# Minibinder mutations against a Verrucomicrobiota response regulatory domain

The target is the response regulatory domain-containing protein from Verrucomicrobiota bacterium.

Target sequence: MQVLNSSLNHREESGAQASPLGVSADHSVWLLDDDASMLKALGRLLVSAGFNVEKFNHPGAFLARLRQVKCRVAVLDVWMPDMNGLEVQAFLGEVSPKTRIIFISGRDEPSVRQTALDAGAFGFLAKPFEDEVLIQSVRQALDGHSRISKTA

Starting binder: QSYDPFIEIIQDLFQKAKKRSKKKLKKALRFFKRILKRLEKTGFPSESMKRFIEDLKKFIEELEKALNQ

Computed backbone of the complex, before any changes:
């Protein structure tokens, strides 16, 4: 079928040093979009707003990172080759259910929006969207206690 | 560009459960079945997802048989 667990068995225990503020590292925003220009633009935007950002251009790298670090907030593109954002959401619902998901989409399709929201997405932003809407959505998702109050 | 990272995560969870006890291993298998059901209910499934689901079904079935015999 595929690679056995050999890479996982080579995972050395980190015997000593968690970061001094491991909690702060857990508050990064993860971006997943196969479009490199979009990743760069959104990454710059969110960094300029004060967030720590990890960028992923492929769902595989995103999911592999979850074995190492917990994700609090993920901004996911919906349509990507090989695995779409709704499929990533489905997997996250079982393996990282506390991850709050904000979708972005270049296709404003009501059934896709409703499917994402019904499955528990924190927010869904159709392009074009204002930069501030994304920033506030991420802030609310990281702060942990409010949903996007003005979205349907 | 496949679902191999999903498989690796599932296999890691299975191996960790296997090291604990047969009871915890059965709980992990029930968890894998829930993942399968959630993936099967995903709207707009890709062809890659459909192939992965079939492979995951076979994996789960084989493990369940081995654990219950």
């Amino acid at each position: 079928m595929q690679v056995l667990n050999s890479s996982l068995n080579h995972r050395e225990e980190s015997g000593a040093q968690a970061s001094p503020l491991g909690v702060s590292a857990d508050h990064s925003v993860w971006l997943l979009d196969d479009d490199a220009s979009m990743l760069k633009a959104l990454g710059r935007l969110l960094v300029s707003a004060g967030f720590n950002v990890e960028k992923f251009n492929h769902p595989g790298a995103f999911l592999a990172r979850l074995r190492q670090v917990k994700c609090r907030v993920a901004v996911l593109d919906v349509w990507m080759p090989d695995m779409n954002g709704l499929e990533v959401q489905a997997f996250l619902g079982e393996v990282s259910p506390k991850t709050r998901i904000i979708f972005i989409s270049g296709r404003d399709e009501p059934s896709v929006r409703q499917t994402a929201l019904d499955a528990g997405a924190f927010g869904f932003l159709a392009k074009p969207f204002e930069d501030e809407v994304l920033i506030q959505s991420v802030r609310q998702a990281l702060d942990g206690h409010s949903r996007i109050s003005k979205t349907a | 560009q496949s679902y191999d990272p999903f498989i690796e995560i599932i296999q890691d969870l299975f191996q960790k459960a296997k090291k604990r006890s047969k009871k915890k291993l059965k709980k992990a298998l029930r968890f894998f079945k829930r993942i399968l059901k959630r993936l099967e209910k995903t709207g707009f499934p890709s062809e890659s997802m459909k192939r992965f689901i079939e492979d995951l079904k076979k994996f789960i079935e084989e493990l369940e048989k081995a654990l219950n015999q």

All structures and outcomes here are computed predictions, and none rests on a binding measurement.

## D12E + Q15E + F44T + S46D

This mutant comes out behind the starting binder in the prediction. It adds negative charge and removes an aromatic ring from a loop. Neither design settles into a reliable pose, so contacts cannot explain the difference.

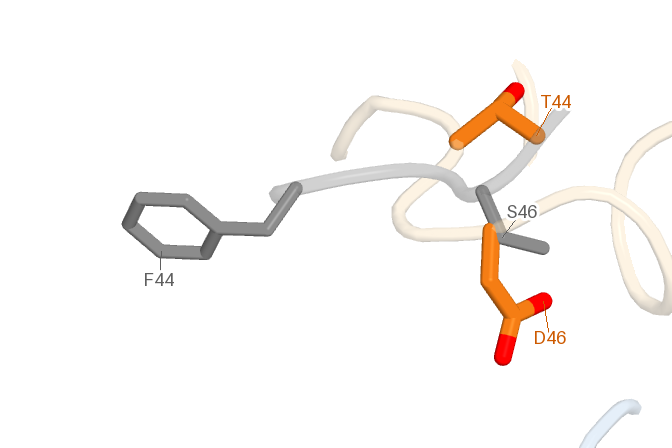
F44T + S46D, with the old binder laid onto the new pose, old side chains gray and new ones orange; target residues, blue in close-ups, are too distant to draw. Each close-up shows one of several predicted models, with close polar atoms joined by dashes; only those that persist from model to model count as bonds in the text.

## D12E

Alone, D12E is predicted to be tolerated, ranking about level with the start. It lengthens an acidic side chain in the binder's first helix, and placement on the target remains uncertain.

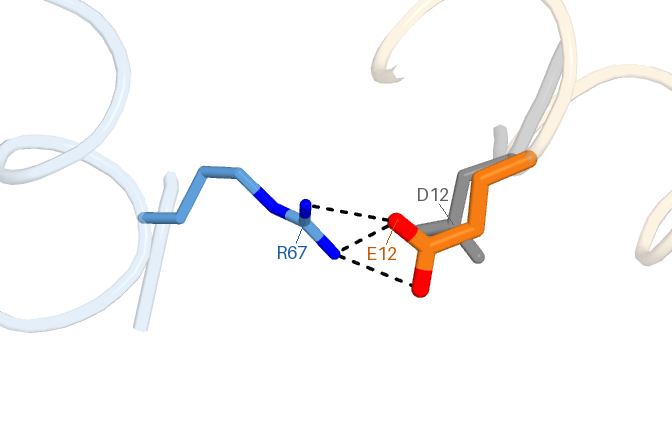
D12E and target R67, with the old binder laid onto the new pose.

## F44N

Predicted affinity falls with F44N. A small amide replaces the binder's loop phenylalanine, perhaps removing useful hydrophobic surface, though neither design has a dependable pose to confirm this.

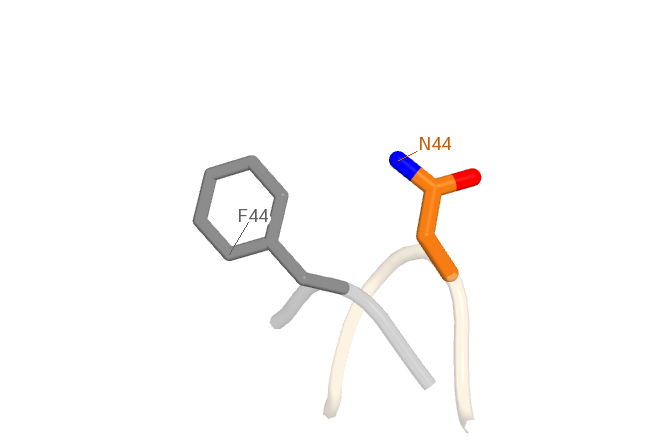
F44N, with the old binder laid onto the new pose and no target residue near enough to draw.

## F31N + P45N + S46N + S48K

This combination ranks lower than the start. It makes the binder's second helix and following loop more polar and adds a charge to the third helix. With placement still unresolved, the cause is unclear.

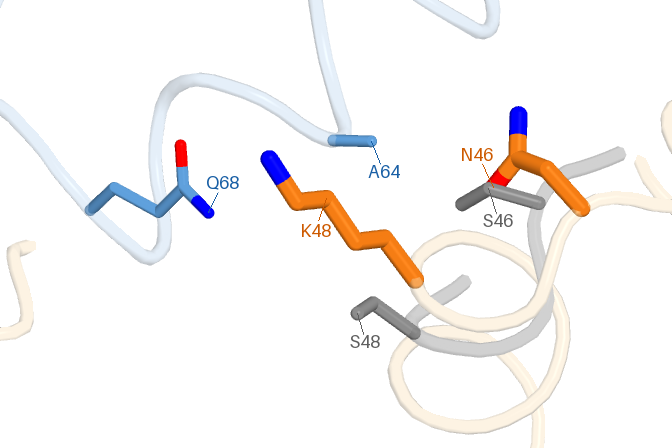
S46N + S48K and target A64 and Q68, with the old binder laid onto the new pose.

## I35L

I35L comes out ahead in the prediction and becomes the best design so far. The binder now has a credible pose, with L35 in its second helix resting against target F91 and E94. Leucine branches farther from the backbone than isoleucine and generally suits helices better, which may help it fit this surface.

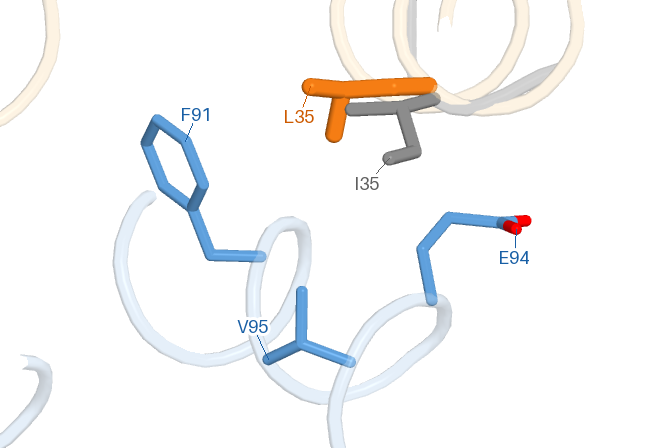
I35L with target F91, E94 and V95.

## Y3K + T42Y

The pair is predicted to be severely damaging. Previously, binder Y3 grazes target D82 and binder T42 lies against target L86 and E87; the mutant has no reliable pose. Tyrosine may be too bulky at 42, but its effect cannot be separated from that of the lysine.

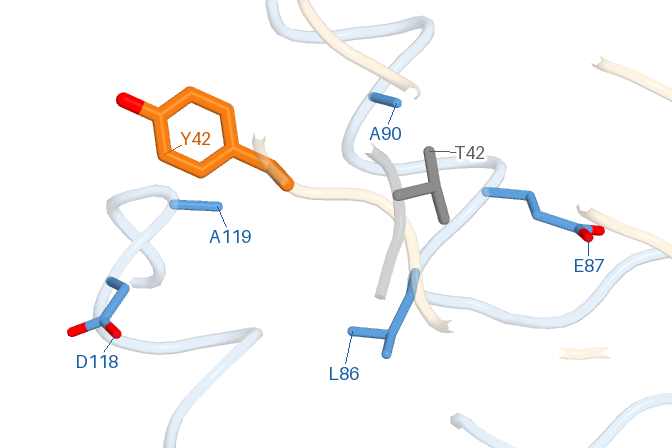
T42Y with target L86, E87, A90, D118 and A119.

## P45L

Predicted affinity rises with P45L, which joins I35L in the best design so far. This binder loop position only brushes target E87, as either proline or leucine, so contacts do not explain the gain. Releasing proline's backbone constraint might let the loop settle better.

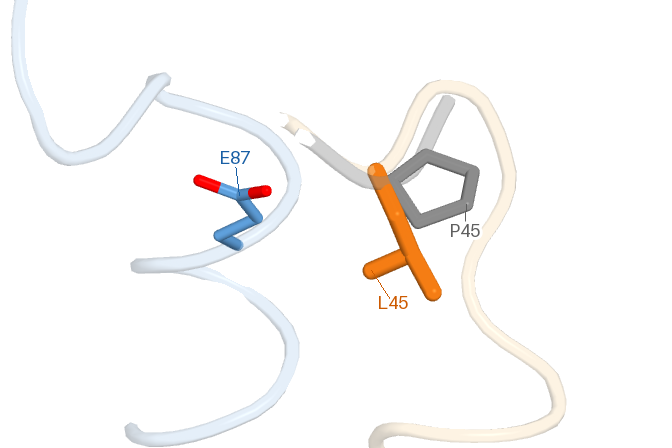
P45L with target E87.

## R38T + T42S

This mutant ranks far lower than the best design so far. Binder R38 had lain along target A90, G93 and E94, forming a salt bridge with E94, while binder T42 met target L86 and A90. Both replacements are smaller, and the pose becomes uncertain. Lost charge pairing and lost packing are both plausible causes.

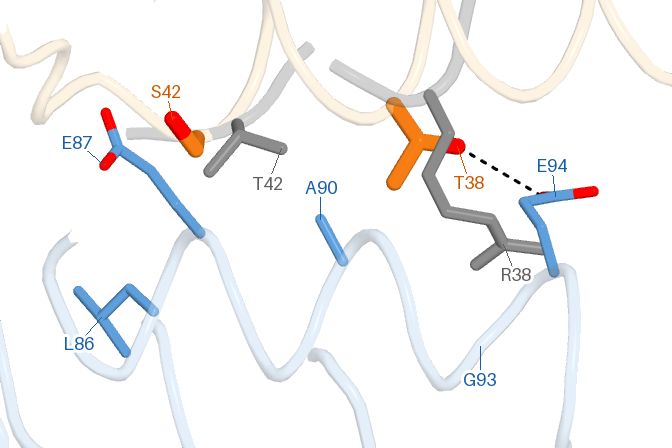
R38T + T42S with target L86, E87, A90, G93 and E94.

## Y3M + F6H + L35Y + G43S

Predicted affinity falls sharply, and no dependable pose remains. Binder F6 had covered target L63, M83 and F91, and binder L35 had met F91 and E94. Polar rings may suit this largely hydrophobic patch poorly. Binder Y3 and G43 had only glancing contacts, with target D82 and L86 respectively, but their replacements could also contribute.

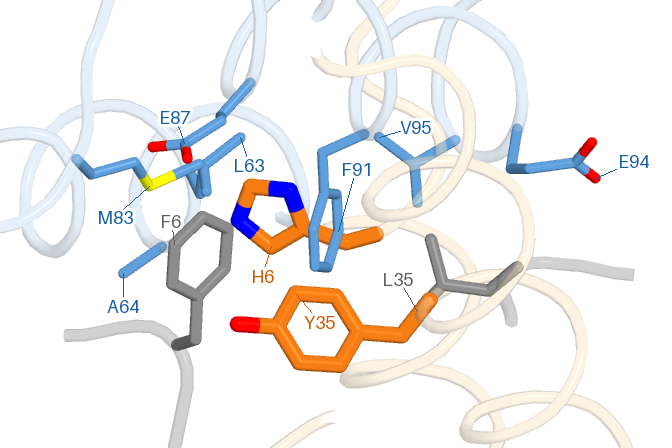
L35Y + F6H with target L63, A64, M83, E87, F91, E94 and V95, the mutant laid onto the earlier pose.

## L35F

L35F comes out behind in the prediction, so leucine stays. The ring reaches the same target residues, F91 and E94. Since leucine also outranks isoleucine here, side-chain shape appears to matter more than added hydrophobic bulk.

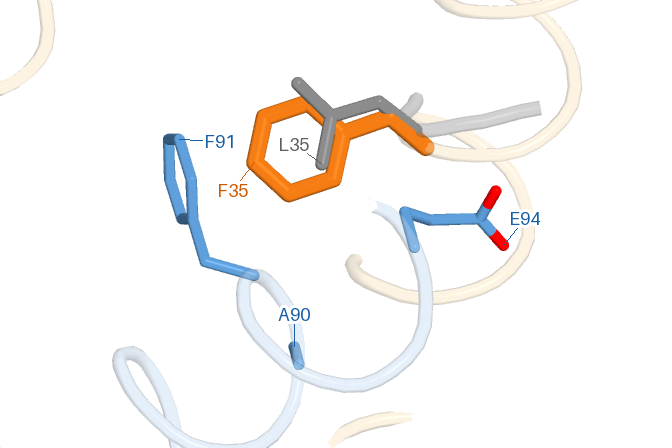
L35F with target A90, F91 and E94.

## P5A + F6M + Q15M + Q69S

These mutations bring a large rise in predicted affinity, and all are carried forward. The pose shifts. Binder A5 sits against target G60 and L63, where proline had no lasting contact. Binder M6 keeps phenylalanine's contacts with target M83 and F91 but gives up L63. Binder positions 15 and 69 make no persistent contact before or after.

Elsewhere, binder S2 gains hydrogen bonds to target D82 and the G60 backbone, while binder F44 leaves target S111. A more regular first helix and a flexible methionine may seat the binder's N-terminus better, although no mutation can be credited alone.

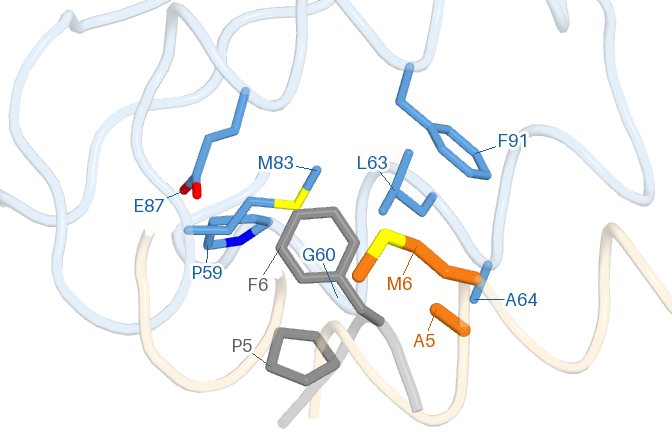
F6M + P5A with target P59, G60, L63, A64, M83, E87 and F91.

## S2K

S2K is predicted to be highly damaging. Binder S2 had hydrogen-bonded to target D82 and the G60 backbone and nestled against M83; lysine holds no stable contact. The pose moves, separating binder L39 from target A90 and breaking the hydrogen bonds from binder S46 and S48 to target D82. The site seems to need a short hydrogen-bonding side chain, even though lysine's charge complements aspartate.

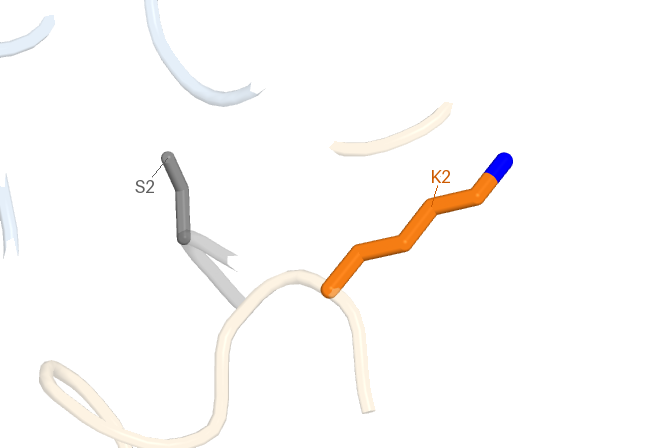
S2K, with the old binder laid onto the new pose and no target residue within drawing range.

## M6F + R34Y + L39I + F44L

This set ranks far below the best design so far and leaves the pose unresolved. Binder M6 had met target M83 and F91, R34 had formed a salt bridge with target E94, and L39 had touched target A90 and F91. Binder F44 had lain against target W79, L86 and V112, its backbone hydrogen-bonded to N84. Earlier designs dock with F6, so that reversion alone may not explain the loss.

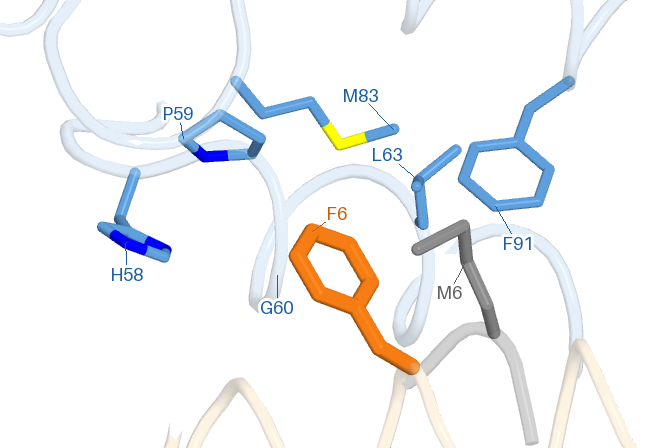
M6F with target H58, P59, G60, L63, M83 and F91.

## S48N

Predicted affinity is essentially unchanged, and serine is retained. Asparagine, in the binder's third helix, keeps the hydrogen bond to target D82 and also reaches its backbone. Meanwhile, binder S2 loses its bond to target G60 and binder T42 leaves target E87, possibly offsetting any benefit.

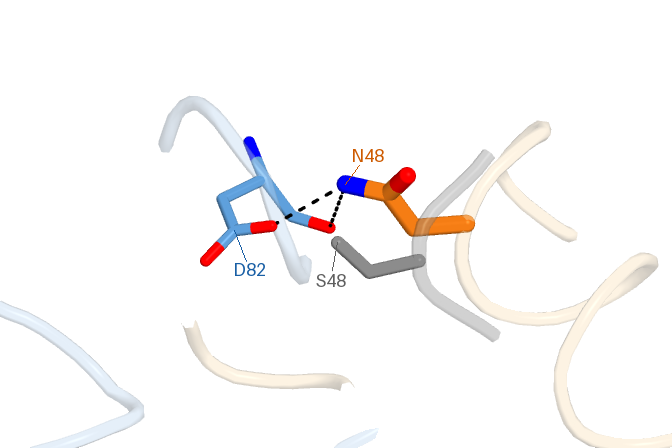
S48N with target D82.

## A5Q + L39S + T42H + M49E

The mutant comes out far behind in the prediction. Binder A5 had fitted against target G60 and L63, L39 against A90 and F91, T42 against L86, E87 and A90, and M49 against E87. No reliable pose survives. Glutamine may crowd position 5, serine removes hydrophobic packing, and glutamate could repel target E87, but none is tested separately.

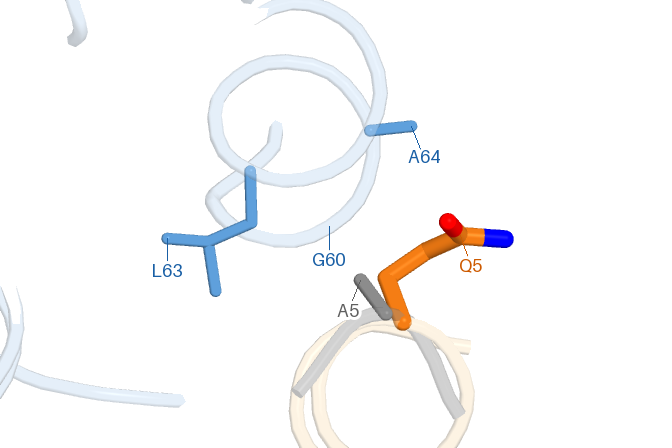
A5Q with target G60, L63 and A64.

## F31I + T42L

This pair ranks higher and is kept. Binder L42 meets the same target residues as threonine, L86, E87 and A90, with more nonpolar surface. Binder I31 only skims target E94, whereas phenylalanine had lain against E94 and V95.

Binder L13 now reaches target V95 and binder R34 gains packing against E94, while binder L39 leaves target F91 and binder S48 loses its packing against D82. The gain could come from either mutation or from their joint repacking.

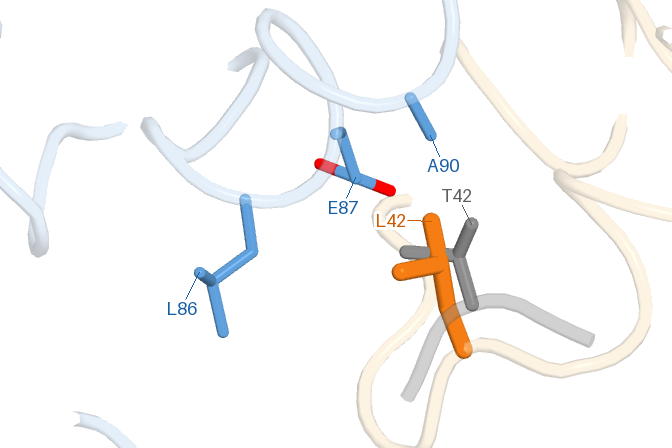
T42L with target L86, E87 and A90.

## What the target wants from a binder

The best design overall carries P5A + F6M + Q15M + F31I + I35L + T42L + P45L + Q69S. It ranks far higher than the start and has a confidently predicted interface.

Final binder: QSYDAMIEIIQDLFMKAKKRSKKKLKKALRIFKRLLKRLEKLGFLSESMKRFIEDLKKFIEELEKALNS

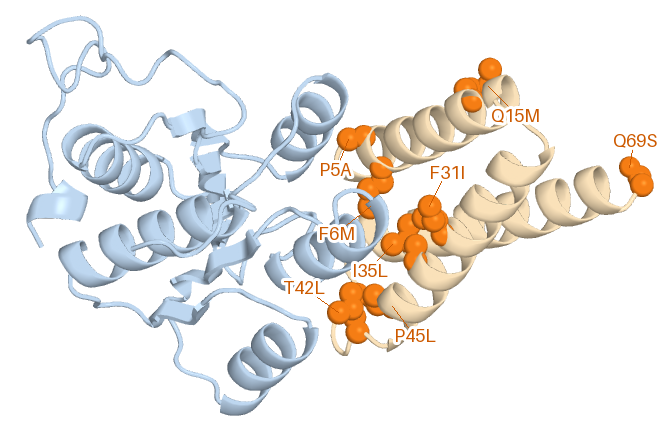
The final complex, with the target pale blue, the binder pale orange and side chains that differ from the start as orange spheres.

The predictions favor hydrophobic coverage of target F91 and its surroundings. Binder M6, I9, L35 and F52 converge on F91, with leucine the preferred residue tried at 35. Small A5 fits against target G60 and L63, while binder L13 covers target V95, L39 and L42 meet target A90, and F44 rests on target W79. Leucine is also favored over proline at binder position 45, despite little contact.

Around this patch, the predictions favor short polar side chains and complementary charges. Binder S2, S46 and S48 hydrogen-bond to target D82, with S46 also engaging E87; asparagine is tolerated at 48. Binder R34 and R38 pair with target E94, and binder E8 and D12 with target R67, although these salt bridges are not tested individually in the docked designs.

The clearest things to avoid in the binder are lysine at 2, phenylalanine or isoleucine at 35, and asparagine at 44. The predictions also disfavor combinations that remove either arginine, make the hydrophobic face polar, or put tyrosine, histidine or serine at 42, though each mutation's share remains uncertain.